Scientist: The starting design is a nanobody against a leucine-rich repeat domain-containing protein from Chamaesiphon polymorphus.

The target sequence is: MINLTFLSLSENQIVEIEPLAGLDKLTFLGLRKNRIGNIKPLARLSNLVNLDLEGNSFAKQPCPLVPENICSF

The nanobody sequence is: QVQLQESGGGLVQAGGSLRLSCAASGSTLSFDAMGWYRQAPGKQRELVAVIIQGPIIYADSVKGRFTISRDNAKNTVYLQMDSLRPEDTAVYYCNALLQAEGNAYYWGQGTQVTVSS

Here is the predicted structure of the unmutated complex.
Amino acid sequence: MINLTFLSLSENQIVEIEPLAGLDKLTFLGLRKNRIGNIKPLARLSNLVNLDLEGNSFAKQPCPLVPENICSF
Amino acid sequence: QVQLQESGGGLVQAGGSLRLSCAASGSTLSFDAMGWYRQAPGKQRELVAVIIQGPIIYADSVKGRFTISRDNAKNTVYLQMDSLRPEDTAVYYCNALLQAEGNAYYWGQGTQVTVSS
């Protein structure tokens, strides 16, 4: 059982984040300054209050969560 | 006071294998995440692998060669390193997250891995 509510993996050169898709108790996920290209795996993390994606060189993508201000680009 | 102790480092020829271990002491709580980072001379520290009880993230450079696992009863995380390359040479650091103590991250002292050609 995974009860993790806070996880920061910022500044780590991460590319693929599918393994995080099941951490549905997260309220904060820090992924700042990585190399993430696809954020769709995060769409089911409906408890997130903050999703920090700043400093990733995304092709333009909408925030996969509502409200959009959960995402920081 | 939580302490992490790495072991299993050493010198190995390219293509060889090593198994790193990291034992946590000073807490009876189960860690929410445990992982391995490495730092080569003159480079920034980088993630190797992290395990969050079930979910695992690997650095792209080690996928298919390294395997992270944990033994929750022993508060121990392992890194099986196969098909080692000289570019895997680094100090390897153990890391653990304990959410119950204010989302505290703990770091070990590091163990040297040297892969010779």

How does it sit, numbering each chain sequentially?

Colleague: All the structures and binding effects here are computed, and none is measured. The nanobody's CDR3 meets the target's first strand: Gln99 hydrogen-bonds along target residues Asn3, Thr5 and Phe6, while Asn103 and Tyr105 lean on Phe6. CDR1's Asp32 touches target Leu4. CDR2 covers a hydrophobic patch formed by the target's Ile2, Pro19, Leu20 and Leu23. The framework lies along target residues Asn12 to Glu16, where its Lys63 makes a salt bridge with Glu16.

Scientist: The first mutant is I57L, in CDR2. Ile57 rests against the target's helical Pro19 and Leu20. What happens?

Colleague: The prediction is about level, so the starting design stays. Leucine keeps target Leu20 and trades Pro19 for Ile14, plausibly one hydrophobic contact standing in for another.

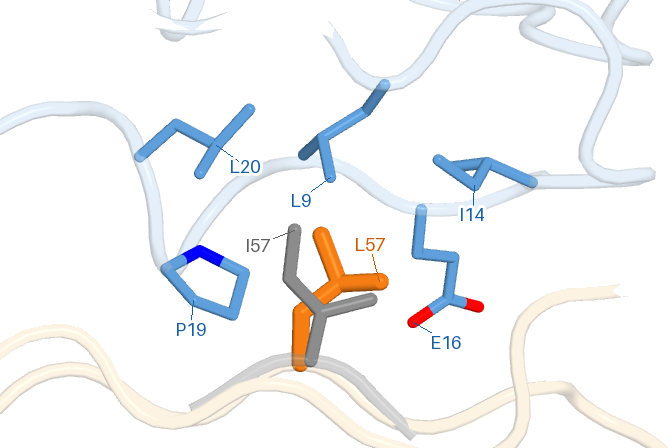
I57L beside target Ile14, Pro19 and Leu20, with the old side chain gray, the new one orange and target residues blue. In every panel, a dashed line is a polar contact in that particular model; the description keeps to bonds found in a majority of the models.

Scientist: What about N103D in CDR3, where asparagine lies against target Phe6?

Colleague: The calculation has no real preference. Aspartate is similar in shape and touches the same ring, and its charge seems to matter little.

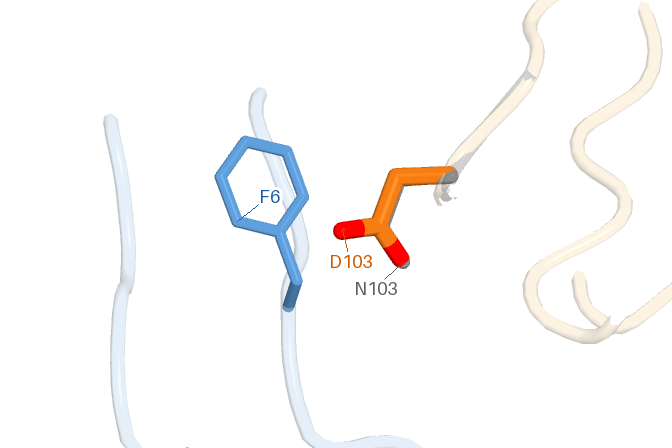
N103D with target Phe6.

Scientist: And N103Y, putting an aromatic ring in place of that asparagine next to target Phe6?

Colleague: It comes out about even. Tyrosine keeps the Phe6 contact and adds a hydrogen bond to target Thr5. That bond may do little more than replace one with water.

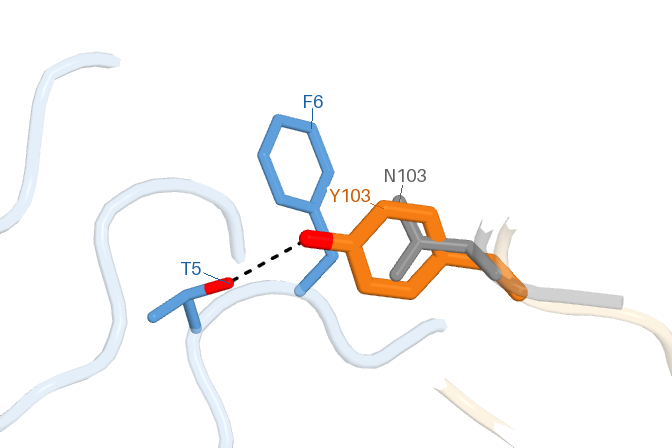
N103Y with target Thr5 and Phe6.

Scientist: How does I57P fare, replacing the isoleucine that meets target Pro19 and Leu20?

Colleague: It is a large predicted loss. The mutant has no reliable placement on the target, so its contacts can't be read. Proline restricts the backbone and lacks an amide hydrogen, so it may distort this part of CDR2.

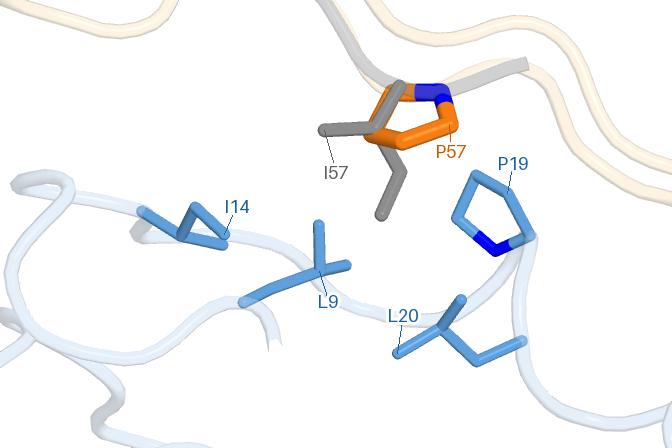
I57P laid onto the earlier design's pose, with target Leu9, Ile14, Pro19 and Leu20.

Scientist: Next door, the binder's Ile56 only grazes target Pro19. What does I56K do?

Colleague: The prediction hardly moves. Lysine is just as marginal to Pro19, and its charge can probably stay in solvent.

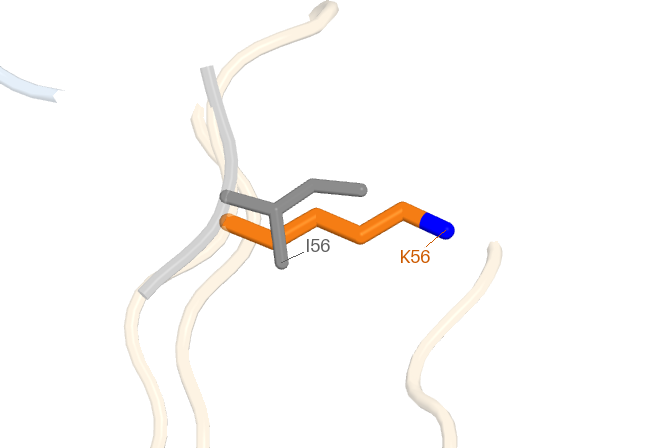
I56K, with no target residue close enough to be drawn.

Scientist: And I56V, shortening that same isoleucine at the fringe of target Pro19?

Colleague: That is a tie too. Valine retains the branched shape and the faint contact, so presumably little changes.

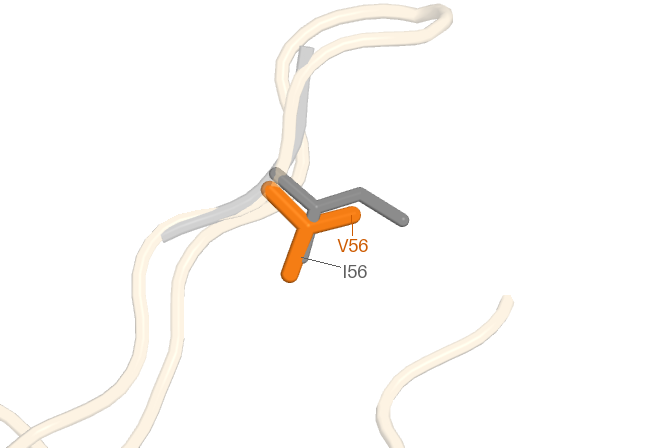
I56V, with no target residue near enough to show.

Scientist: Take N103F, again replacing the asparagine against target Phe6.

Colleague: It is neither favored nor disfavored by the calculation. Phenylalanine touches Phe6, and the binder's Leu97 settles against target Leu4, but pairing the two rings brings no evident benefit.

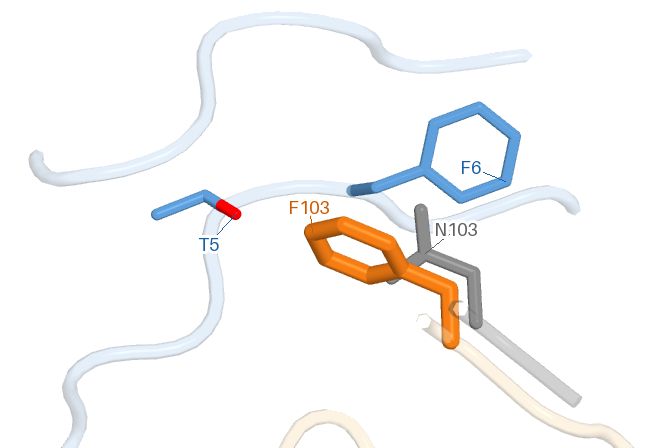
N103F with target Thr5 and Phe6.

Scientist: CDR3's Tyr105 touches target Phe6 and hydrogen-bonds to the backbone of target Ser8. What about Y105M?

Colleague: It finishes roughly level. Methionine makes no lasting contact, while the binder's Gln53 picks up target Ile2. Either that compensates or the tyrosine contributes little. The starting design is still the best design so far.

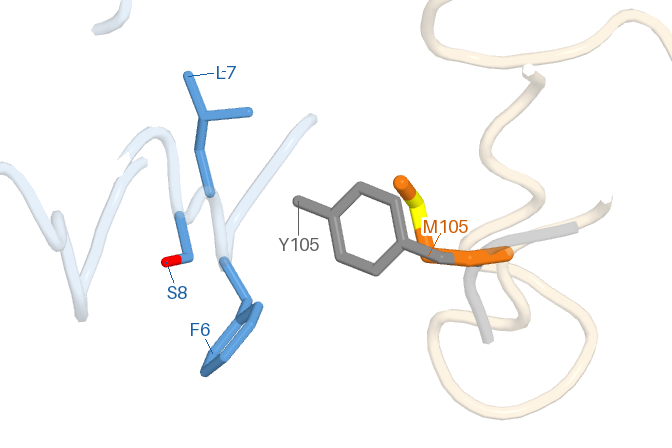
Y105M with target Phe6, Leu7 and Ser8.

Scientist: Leu97, also in CDR3, just brushes target Leu4, Phe6 and Leu7. How does L97F do?

Colleague: It comes out ahead in the prediction and becomes the best design so far. Phenylalanine sits firmly against target Leu4. The larger ring probably fills a hydrophobic gap that leucine leaves open.

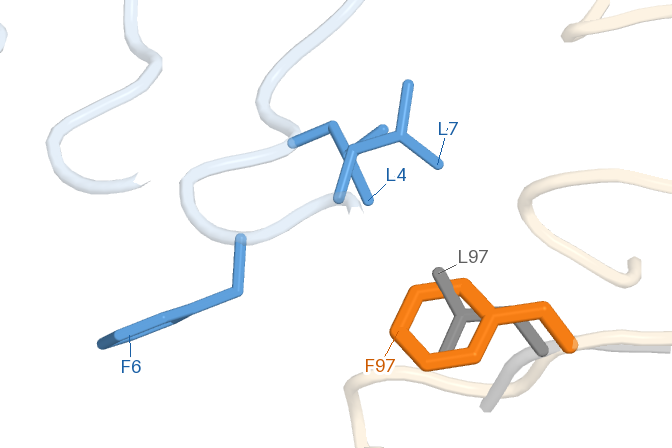
L97F with target Leu4, Phe6 and Leu7.

Scientist: With Phe97 carried forward, what does N103L do to the asparagine on target Phe6?

Colleague: There is no clear predicted change. Leucine touches the same ring, and the binder's Gln53 gains target Ile2. Polar or oily, the side chain at 103 seems to make little difference.

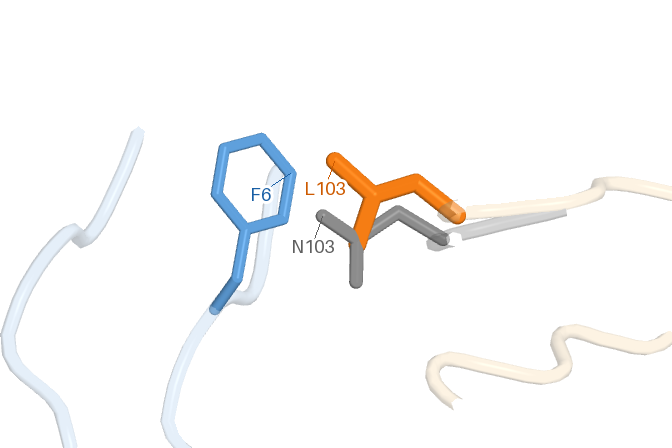
N103L with target Phe6.

Scientist: What about F97Y, adding a hydroxyl to the ring that lies against target Leu4?

Colleague: The two are about equal in the calculation, so Phe97 stays. Tyrosine exchanges the Leu4 contact for a hydrogen bond to the backbone of target Phe6, apparently an even trade.

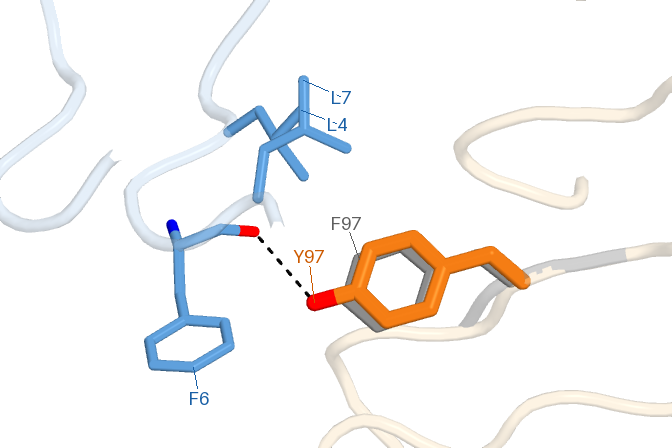
F97Y with target Leu4, Phe6 and Leu7.

Scientist: Now Y105M on the Phe97 design, where Tyr105's contact is the hydrogen bond to target Ser8's backbone?

Colleague: The prediction is essentially unchanged. Methionine again finds no stable partner, and the binder's Ile52 reaches target Leu7. The bond to Ser8 looks dispensable.

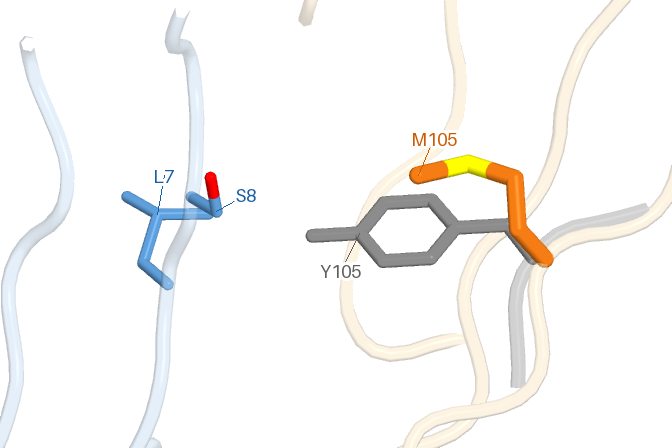
Y105M with target Leu7 and Ser8.

Scientist: In CDR2, Pro55 contacts target Ile2 and Pro19. What comes of P55V?

Colleague: It is a predicted gain, and the best design so far now carries Val55 and Phe97. Valine gives up Ile2 and nestles against target Pro19, Gly22 and Leu23. The framework contacts shift too: Arg45 hydrogen-bonds to target Asn12, Glu46 meets target Gln13, and Leu47 swaps its packing against Asn12 for a hydrogen bond between their backbones. Valine may fit the helical patch better, and removing proline may let the whole nanobody settle differently.

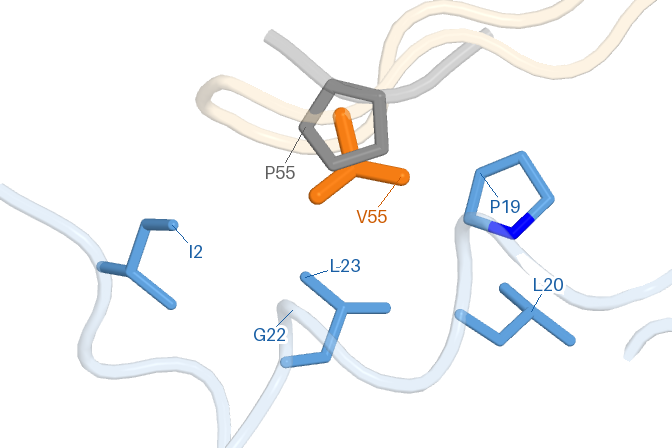
P55V with target Ile2, Pro19, Leu20, Gly22 and Leu23.

Scientist: On that design, what does I56A do? Ile56 still only skims target Pro19.

Colleague: It comes out far behind in the prediction. Alanine skims Pro19 too, so the local contact doesn't explain it. Elsewhere, the binder's Tyr37 and Arg45 lose target Asn12 and Glu46 loses target Gln13, although Leu47 regains its packing on Asn12 and Ile57 reaches target Ile14. Perhaps position 56 needs more bulk than alanine to support CDR2. Lysine and valine would supply that, but their ties come from the starting design, so the comparison is imperfect.

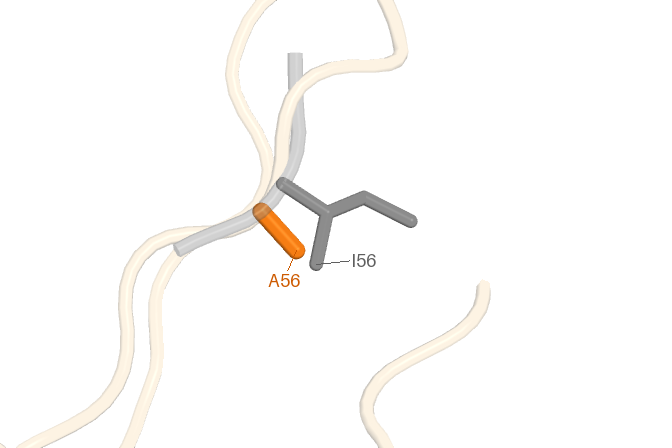
I56A, with no target residue within drawing range.

Scientist: And N103L with both Val55 and Phe97 present? Asn103 is still against target Phe6.

Colleague: Another draw in the calculation. Leucine keeps that contact, which fits the view that this position is tolerant.

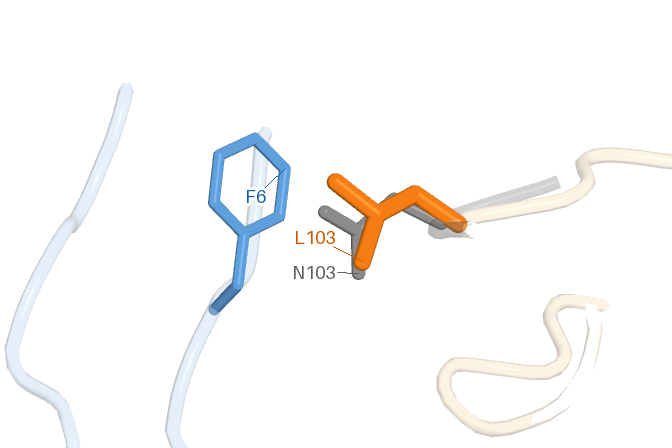
N103L beside target Phe6.

Scientist: How about Y105R, replacing the tyrosine that hydrogen-bonds to target Ser8's backbone?

Colleague: It is disfavored by the calculation. Arginine keeps that bond, but the framework loses both hydrogen bonds to target Asn12 and the contact with target Gln13, and Leu47 returns to packing against Asn12. Since methionine is tolerated in earlier designs, the cost may come from arginine's charge or reach shifting the pose.

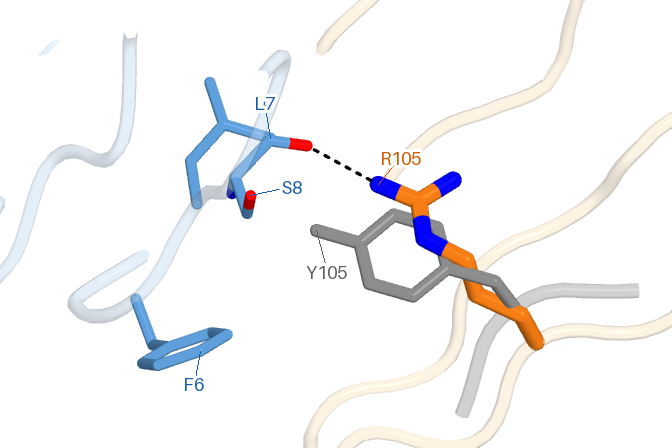
Y105R with target Phe6, Leu7 and Ser8.

Scientist: Phe97 now lies against both Leu4 and Phe6 of the target. What does F97N do?

Colleague: That gives a predicted loss. Asparagine scarcely reaches Leu4 and leaves Phe6. A small polar side chain probably can't fill the space that either aromatic ring occupies.

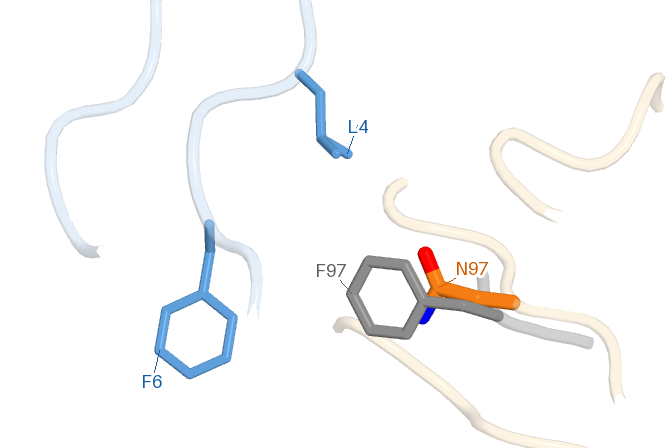
F97N with target Leu4 and Phe6.

Scientist: What about I57L on the design with Val55 and Phe97? Ile57 still rests on target Pro19 and Leu20.

Colleague: It is a large predicted gain and becomes the best design so far. Leucine holds both Pro19 and Leu20, and the binder's Asp60 comes against target Glu16. Those contacts don't explain the size of the gain, especially as the new pair has like charges. The same mutation is neutral in the starting design, so leucine's shape may suit the pose only once Val55, Phe97 or both are present.

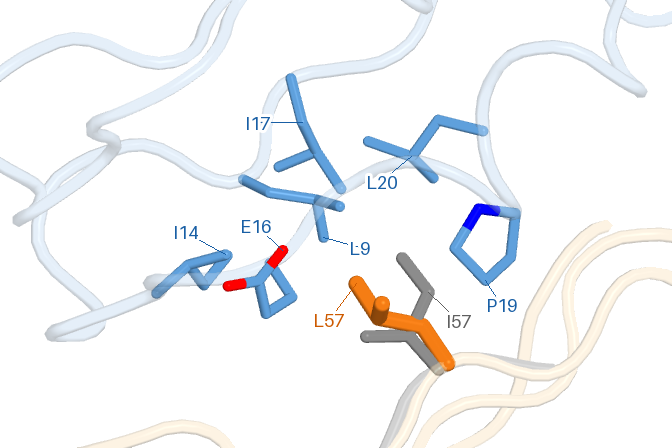
I57L with target Ile14, Glu16, Pro19 and Leu20.

Scientist: Which design is best overall?

Colleague: That one, carrying P55V, I57L and L97F. It comes out far ahead of the start in the prediction, with a confidently modelled interface.

Its sequence is: QVQLQESGGGLVQAGGSLRLSCAASGSTLSFDAMGWYRQAPGKQRELVAVIIQGVILYADSVKGRFTISRDNAKNTVYLQMDSLRPEDTAVYYCNAFLQAEGNAYYWGQGTQVTVSS

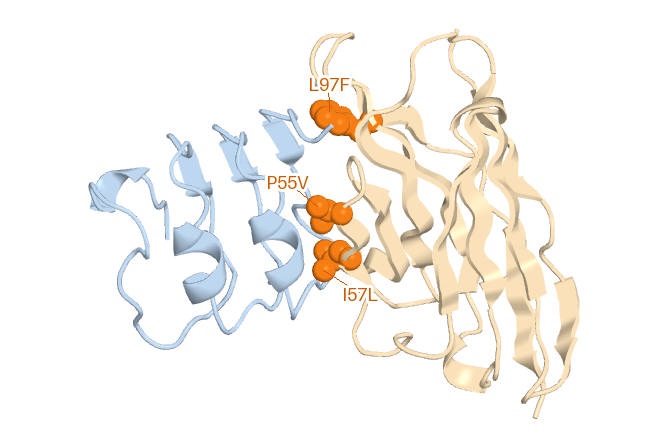
The whole final complex, with the target pale blue, the binder pale orange and the side chains that differ from the start as orange spheres.

Scientist: So what does this target want from a binder?

Colleague: The predictions favor hydrophobic coverage of two patches. At target Leu4 and Phe6, they favor an aromatic residue at binder position 97, either phenylalanine or tyrosine. At target Pro19 to Leu23, they favor valine at 55 and, in that setting, leucine at 57.

Polar contacts surround these patches in the final model. The binder's Gln53 and Gln99 hydrogen-bond along target Asn3 to Phe6, and its Gln44, Arg45 and Leu47 bond to target Asn12 and Gln13. None of these binder residues is mutated, so their individual worth is unknown, though framework contacts there slip in two disfavored mutants.

Position 103 accepts varied side chains without predicted benefit, and 105 tolerates methionine in the designs where it is tried. The predictions argue against proline at 57, alanine at 56, asparagine at 97 and arginine at 105. They also favor revisiting a neutral mutation once the residues around it have changed.